A tryptophan on a β-strand, flanked by charged and aromatic neighbours, is the landmark of this site on a bacterial DUF6504 domain-containing protein. All structures and binding effects described here come from computation, and none has been measured in a laboratory.

The target sequence is: MKEKKMIFAIVEVVTYDGGKKAERPLRFVYEGKTYLVAQVIDRWYEGHPVAGRPNYNYFKVLTTDGEIYILRYNQRYEVWSMLIKG

The starting design, a 64-residue minibinder, is: PPSREEARRRYEEKVAFYRELLGDNVVDIQFEALPDGFVITFKLDADDDVITVVFASDPAALLQ

This is the structural model for those sequences.
Amino acid sequence: MKEKKMIFAIVEVVTYDGGKKAERPLRFVYEGKTYLVAQVIDRWYEGHPVAGRPNYNYFKVLTTDGEIYILRYNQRYEVWSMLIKG
Amino acid sequence: PPSREEARRRYEEKVAFYRELLGDNVVDIQFEALPDGFVITFKLDADDDVITVVFASDPAALLQ
């Protein structure tokens, strides 16, 4: 565990209202490939009550090709990222 | 509507996720039920840092 690290990579995400808010993701693009969201299977908020780090909205999504990804929206910088596992 | 068992499953899933994300830095985990959701607080060993995780008891409620 302590030798494994989670990495989040910047991705482009399209949402119902144009991608500016932490709304339901419809599709995302990573390394030139487009992924279509079939279902949001979970979502949650991550906050830091003391100033100094951004808050995040997380979405666990099932894509139409049957894979599961975790996306998060950085509320401070208004940027989406995707969990890259190992 | 979400069941008590489903809420527990989502809690355990979040705990596992954050333990993997934060590693050995997690020194305490607090859980609080709210009228419409749940709060998990992860206390980290550095500088009394904490991370709060909030999720609705009904996942659809977060769309409102």
């Amino acid at each position: 565990m302590k030798e494994k690290k989670m990495i989040f990579a910047i991705v482009e995400v399209v949402t119902y209202d144009g991608g500016k808010k932490a709304e339901r993701p419809l599709r995302f693009v990573y390394e030139g490939k487009t992924y279509l969201v079939a279902q949001v299977i979970d979502r949650w908020y991550e906050g830091h009550p003391v100033a100094g780090r951004p808050n995040y909205n997380y979405f666990k999504v099932l894509t139409t090709d049957g894979e599961i990804y975790i996306l998060r929206y950085n509320q401070r910088y208004e940027v989406w990222s995707m969990l890259i596992k190992g | 509507p979400p069941s008590r068992e489903e809420a527990r499953r989502r809690y355990e899933e979040k705990v596992a996720f954050y333990r993997e994300l934060l590693g050995d830095n997690v020194v305490d985990i607090q859980f609080e039920a709210l009228p419409d959701g749940f709060v998990i607080t992860f206390k980290l060993d550095a500088d009394d840092d904490v991370i709060t995780v909030v999720f609705a008891s009904d996942p659809a409620a977060l769309l409102q």

The tryptophan is the target's Trp44. The binder lays its first helix over this residue and the nearby Met6, pairs its third strand with the target's Tyr45 and Gly47, and rests its tail against the target's Arg43. Every replacement is made in the binder, and each variant is compared with the current lead, initially the starting design.

## Variant 1: A56S

Ala56 sits in the loop after the binder's third strand and makes no lasting contact with the target. Its replacement by serine is predicted to destabilize the complex. Ser56 finds no partner either. Elsewhere, the binder's Leu62 gains a backbone hydrogen bond to the target's Asn57 while Leu63 leaves Arg43, but these changes offer no clear explanation.

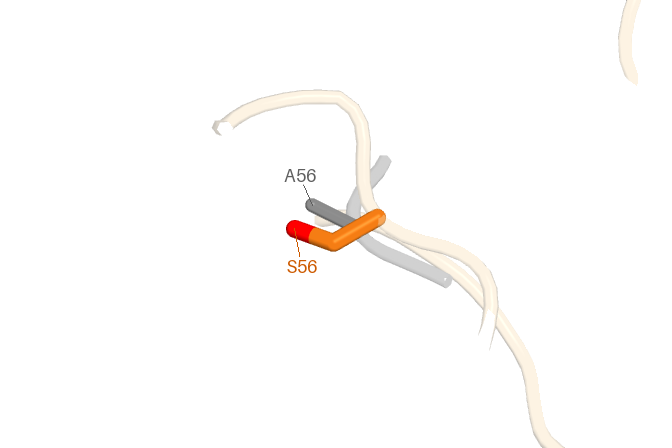
Close-up of A56S, with the old side chain gray and the new one orange; target residues, blue in these views, are too distant to appear here. Only one of the repeated predictions is pictured each time, with dashes for its possible hydrogen bonds; the text follows the consensus of the predictions, so the two can differ.

## Variant 2: I51A

Ile51, on the binder's third strand, lies against the target's Glu46. With alanine there, predicted affinity decreases. Ala51 takes over the backbone hydrogen bond to the target's Gly47 from Thr52, while the binder's Val50 and Val53 lose their hold on Pro49 and Trp44. The bulk of isoleucine probably helps seat the whole strand.

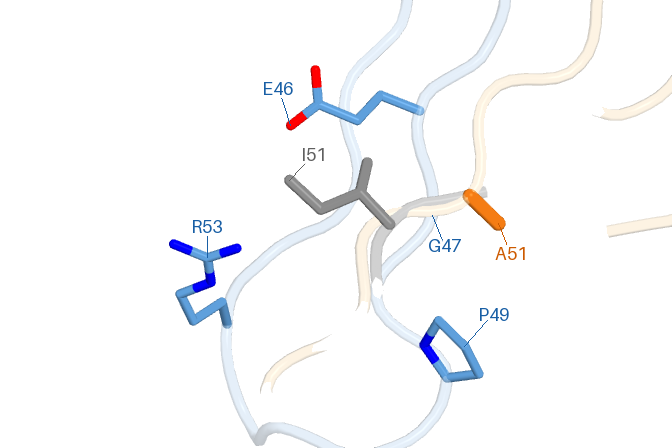
I51A beside the target's Glu46, Gly47, Pro49 and Arg53.

## Variant 3: Y18I

Tyr18, on the binder's first helix, both touches and hydrogen-bonds to the target's Trp44 and Glu46. Isoleucine is predicted to destabilize the complex severely. Ile18 keeps none of these contacts. Tyrosine offers a flat ring with a hydroxyl at its tip, and a shorter, purely nonpolar side chain seems unable to supply either the reach or the hydrogen bonds.

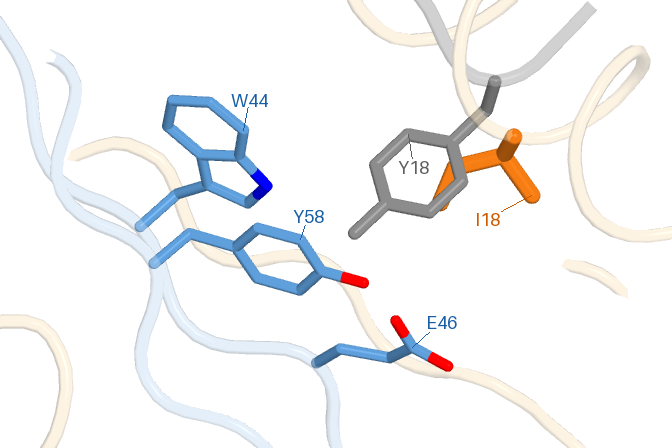
Y18I with the target's Trp44, Glu46 and Tyr58.

## Variant 4: I51G

This replacement removes the side chain of the binder's Ile51, which covers the target's Glu46. Predicted affinity falls. Gly51 does not engage the target, the binder settles in a different position, and its neighbouring strand residues lose their contacts with Pro49, Gly47 and Trp44. As with alanine, lost bulk is the likely cause, perhaps compounded by glycine's flexibility.

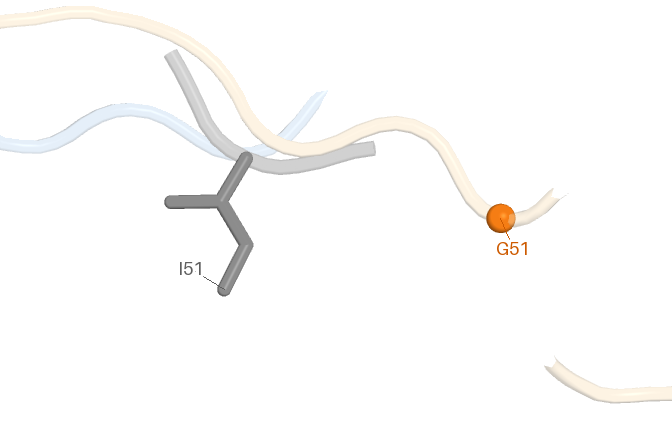
I51G, with the old binder laid onto the new pose and no target residue near enough to draw.

## Variant 5: D24R and I51V

The binder's Asp24 is a loop residue with no regular partner on the target, whereas Ile51 meets the target's Glu46. Together, the replacements bring a large decrease in predicted affinity. No reliable binding arrangement emerges, so the new contacts cannot be read. Shortening Ile51 may contribute, but its effect cannot be separated from the charge reversal at position 24.

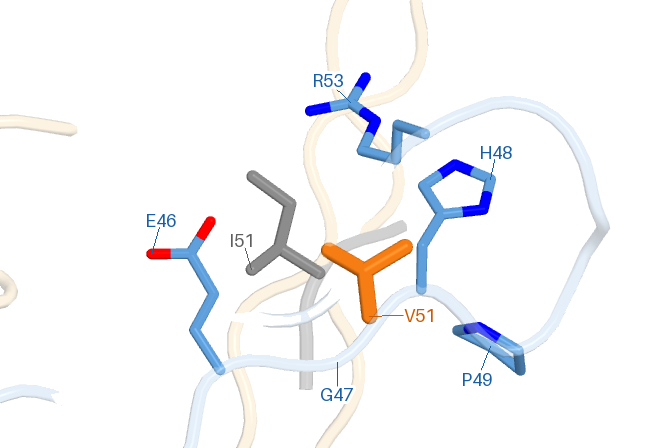
I51V, with the variant laid onto the earlier pose near the target's Glu46, Gly47, His48, Pro49 and Arg53.

## Variant 6: E20D

Glu20, late in the binder's first helix, rests against the target's Met6. Shortening it to aspartate leaves predicted affinity essentially unchanged. Asp20 still touches Met6 and adds a salt bridge to the target's Lys4. An exposed ion pair competes with water, which may be why it earns nothing here. The starting design remains the current lead.

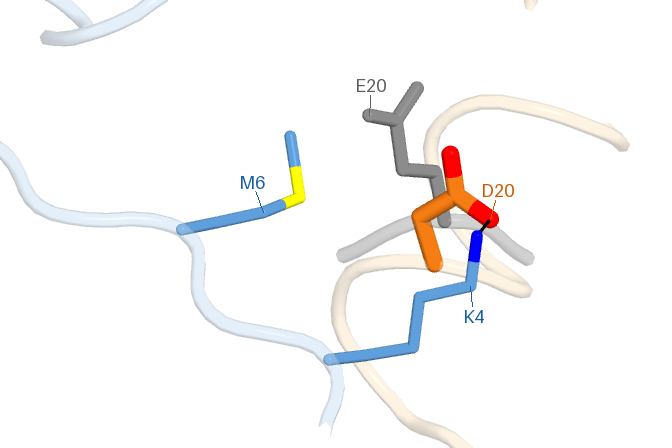
E20D next to the target's Lys4 and Met6.

## Variant 7: D49L

From the loop before the binder's third strand, Asp49 hydrogen-bonds to the target's His48 and forms a salt bridge with Arg53. Leucine is predicted to destabilize the complex. Leu49 lies against Glu46 and His48, and the binder moves: its Val50 now pairs with the target's Gly47, and the original backbone bonds to Gly47 and Tyr45 disappear. The aspartate's polar contacts probably help keep the strands in register.

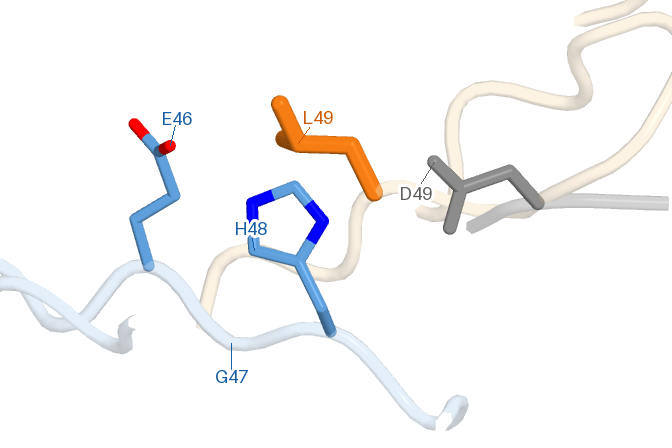
D49L, with the old binder laid onto the new pose beside the target's Glu46, Gly47 and His48.

## Variant 8: T52E

Thr52, on the binder's third strand, pairs backbone to backbone with the target's Gly47 and makes a further hydrogen bond to that residue's main chain. With glutamate, predicted affinity increases. Glu52 keeps the strand pairing, gives up the extra bond and reaches the target's Pro49. Its negative charge may also suit a loop that carries the target's His48 and Arg53, although no salt bridge appears. This variant becomes the current lead.

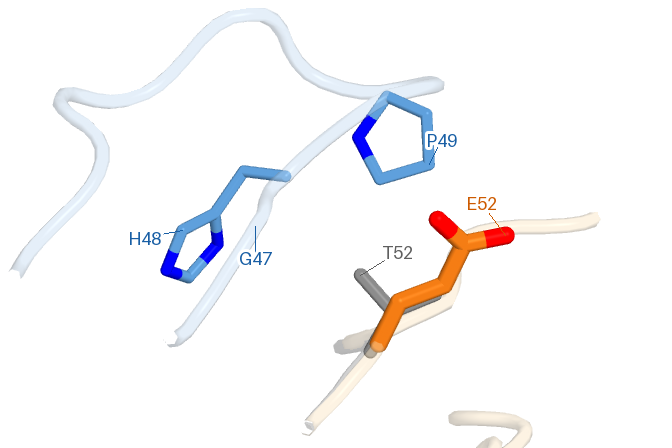
T52E alongside the target's Gly47, His48 and Pro49.

## Variant 9: K14I and Y18L

On the binder's helix, Lys14 forms a salt bridge with the target's Asp42 and leans on Trp44, while Tyr18 bonds to Trp44 and Glu46. The pair of replacements is predicted to destabilize the complex greatly, and the binder has no dependable placement. Given Y18I, losing the tyrosine is a plausible cause, though this variant cannot apportion the effect.

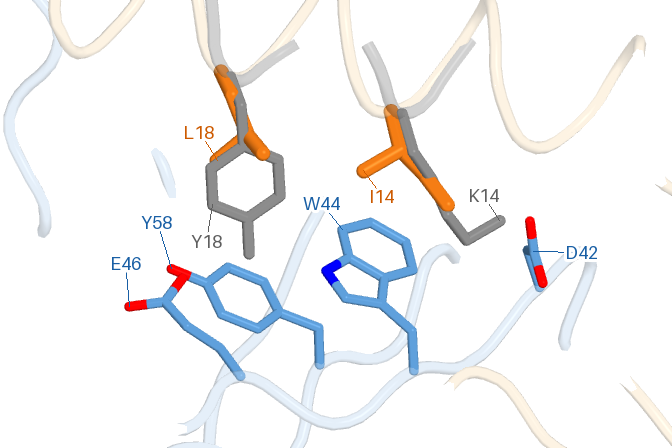
K14I and Y18L, with the variant laid onto the earlier pose near the target's Asp42, Trp44, Glu46 and Tyr58.

## Variant 10: V54I and L63P

The binder's Val54 pairs with the backbone of the target's Tyr45 and touches that residue, while Leu63, in the tail, only grazes the target's Arg24. This combination is predicted to stabilize the complex.

Ile54 keeps the valine's contacts. Pro63 settles against Tyr45 and makes a backbone hydrogen bond to the target's Asn57. The binder's Pro59 and Arg10 gain contacts with Arg43, and Leu62 reaches Trp44, although Tyr18 and Phe55 no longer press against that ring. A better-seated tail is a likely reason, but this variant alone cannot divide the credit. Both replacements join T52E in the current lead.

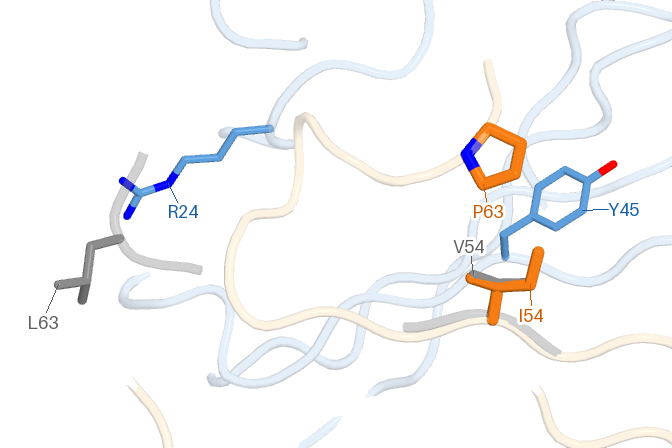
V54I and L63P with the target's Arg24 and Tyr45.

## Variant 11: P63L

The binder's Pro63, which engages the target's Tyr45 and Asn57, returns to leucine while Ile54 stays. Predicted affinity decreases. Leu63 merely brushes Trp44, Tyr45 and Asn57, and the contacts recently gained by the binder's Arg10, Pro59 and Leu62 vanish. This isolates a contribution from proline, whose ring probably restrains the tail in a shape that fits the target.

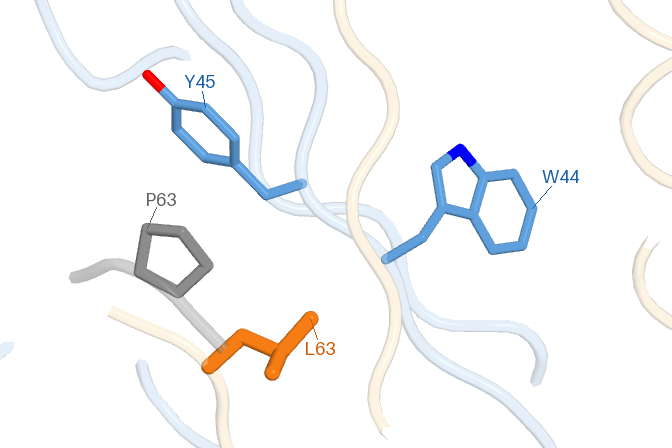
P63L, with the old binder laid onto the new pose by the target's Trp44 and Tyr45.

## Variant 12: L21V

Leu21, near the end of the binder's first helix, contacts the target's Met6. Valine causes a steep drop in predicted affinity. Val21 still touches Met6, but the binder's Phe17 loses Trp44, and Glu20 loses a salt bridge to the target's Lys85 that is present in the current lead. Valine is shorter and less suited to helices than leucine, so it may disturb how this whole stretch sits.

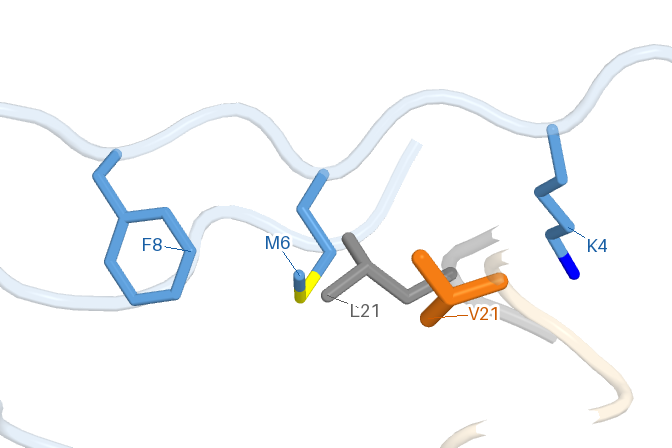
L21V near the target's Lys4, Met6 and Phe8.

## Variant 13: I54T and F55W

On the binder's third strand, Ile54 pairs with and lies against the target's Tyr45, and Phe55 skims Arg43 and Trp44. The two replacements have no appreciable effect on the predicted stability of the complex. Thr54 keeps the backbone bond but loses the side-chain contact, and Trp55 hydrogen-bonds to the target's Asp42. The binder's Arg10 rearranges, and Glu13 loses its salt bridge to Lys60. Gains and losses may cancel, and neither replacement is kept.

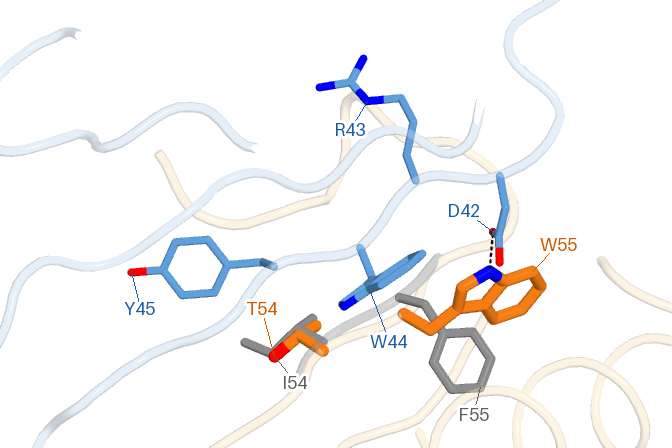
I54T and F55W with the target's Asp42, Arg43, Trp44 and Tyr45.

## Variant 14: K14L

The binder's Lys14 pairs its charge with the target's Asp42 and lays its carbon chain against Trp44. With leucine, predicted affinity holds about level. Leu14 preserves the Trp44 contact without the salt bridge, and the binder's Arg10 moves closer against Asp42. Nonpolar cover for the tryptophan appears sufficient here, which points further toward Y18L in variant 9, although isoleucine at position 14 is untested alone. The current lead keeps lysine.

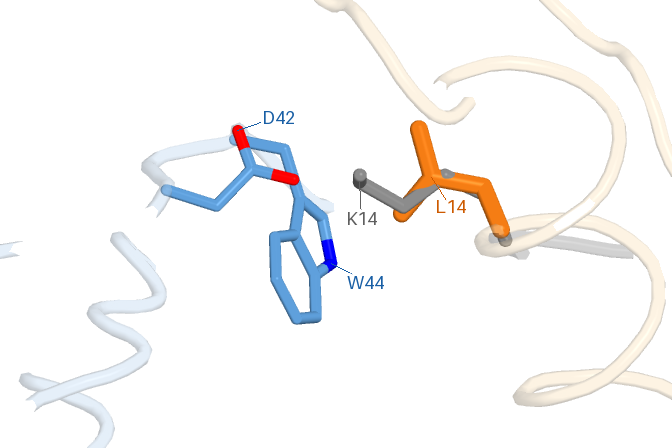
K14L beside the target's Asp42 and Trp44.

## Variant 15: V50L and Q64N

The binder's Val50 touches the target's Pro49, and its terminal Gln64 has only a glancing contact with Gln75. Together, these replacements are predicted to destabilize the complex. Leu50 reaches both Pro49 and the target's own Val50, while Asn64 passes lightly by Lys20, Asn57 and Gln75. The contacts do not account for the result, and neither replacement can be singled out.

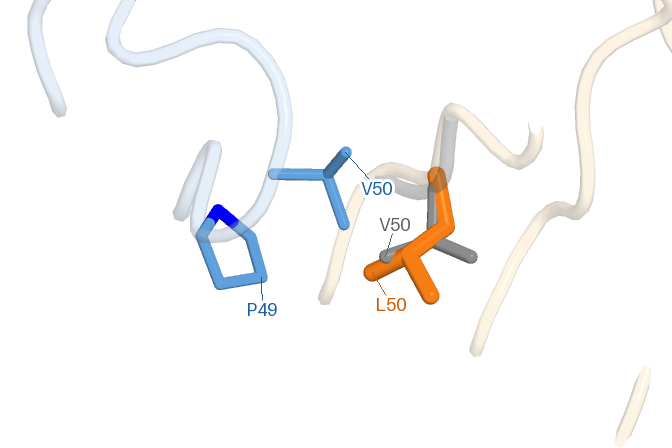
V50L against the target's Pro49 and Val50.

## Variant 16: K14R and E52R

The binder's Lys14 engages the target's Asp42 and Trp44, and Glu52 engages Gly47 and Pro49. With arginine at both positions, predicted affinity decreases. Both new residues retain those contacts, but Arg14 also comes near the target's positively charged Lys60, and the binder's Arg10 loses its bond to the Arg43 backbone. Added positive charge could be unfavorable at either position.

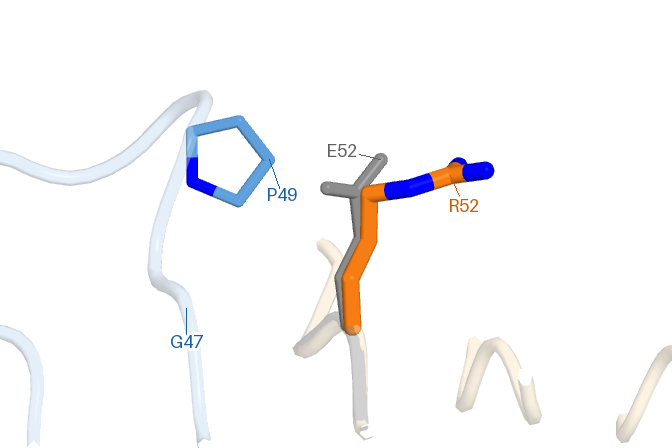
E52R, from the double variant, with the target's Gly47 and Pro49.

## Variant 17: E52R

Here the binder's Glu52, paired with the target's Gly47 and touching Pro49, is the only residue replaced. Arginine is predicted to destabilize the complex. Arg52 makes the same contacts, and the binder's Arg10 again loses its bond to Arg43. Since reaching Pro49 is not enough, charge probably matters, perhaps through the target's Arg53. E52R could account for the previous result, leaving the effect of K14R unresolved.

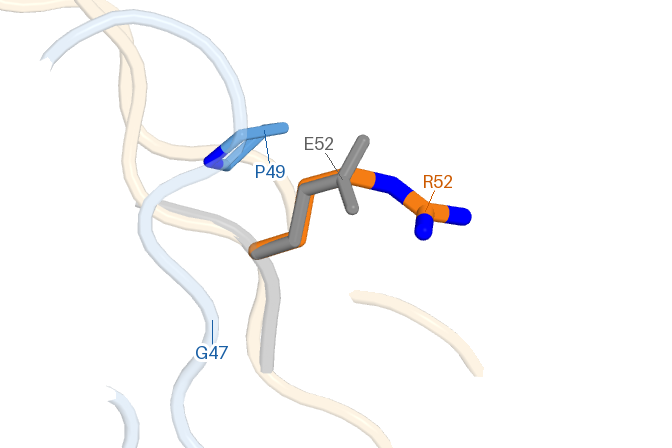
E52R alone, with the target's Gly47 and Pro49.

## Variant 18: G23A

Gly23 lies in the loop after the binder's first helix, without any persistent target contact. Alanine lowers predicted affinity. Ala23 makes no contact either, so the interface gives no explanation. Glycines at helix ends often adopt backbone angles that strain other residues, and that may apply here.

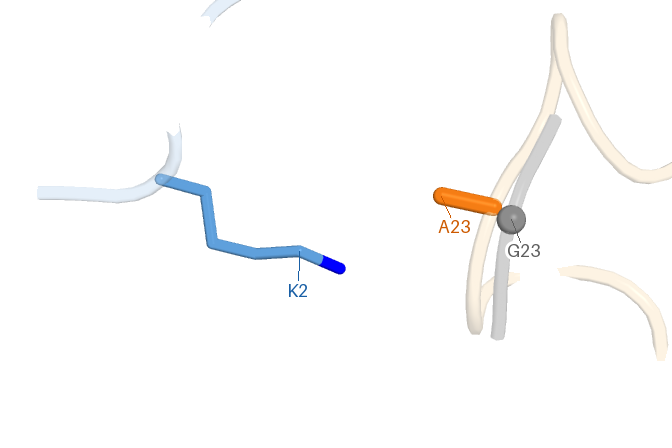
G23A with the target's Lys2.

## The resulting design

The best design overall is variant 10, which carries T52E, V54I and L63P. Its interface is modelled with confidence, and its predicted affinity is much higher than that of the starting design.

Its sequence is: PPSREEARRRYEEKVAFYRELLGDNVVDIQFEALPDGFVITFKLDADDDVIEVIFASDPAALPQ

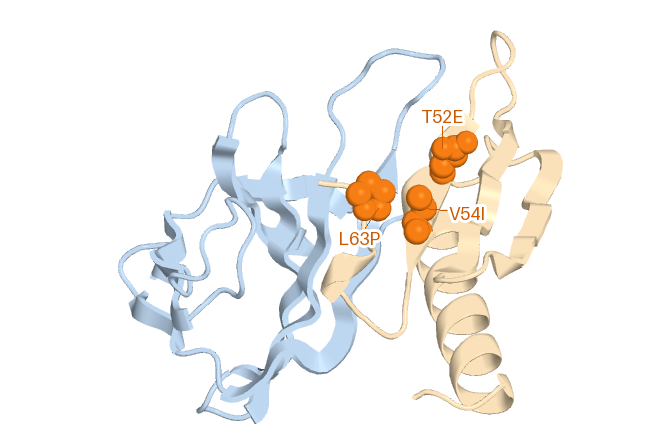
The final complex, with the target pale blue, the binder pale orange and the side chains that differ from the start as orange spheres.

## What this target wants

The predictions favor a helix that covers the target's Trp44 and Met6. On the binder, that means tyrosine at position 18 to hydrogen-bond with Trp44 and Glu46, and leucine at 21 against Met6. Phe17 spans Met6, Trp44, Tyr58 and Ile70, though no variant tests it. Position 14 accepts lysine or leucine, and position 20 accepts either acidic residue.

They also favor a strand held in register with the target's Tyr45 and Gly47. The binder's Asp49 pairs with Arg53, the bulky Ile51 covers Glu46, and glutamate at 52 is preferred to threonine or arginine. Position 54 supplies a backbone bond to Tyr45, with no demonstrated need for isoleucine in particular. In the tail, Pro63 helps anchor the binder at Tyr45 and Asn57.

The changes to avoid, on these predictions, are an aliphatic residue at 18, valine at 21, a small residue at 51, leucine at 49 and arginine at 52. Gly23 and Ala56 are also best retained, even though neither holds the target directly.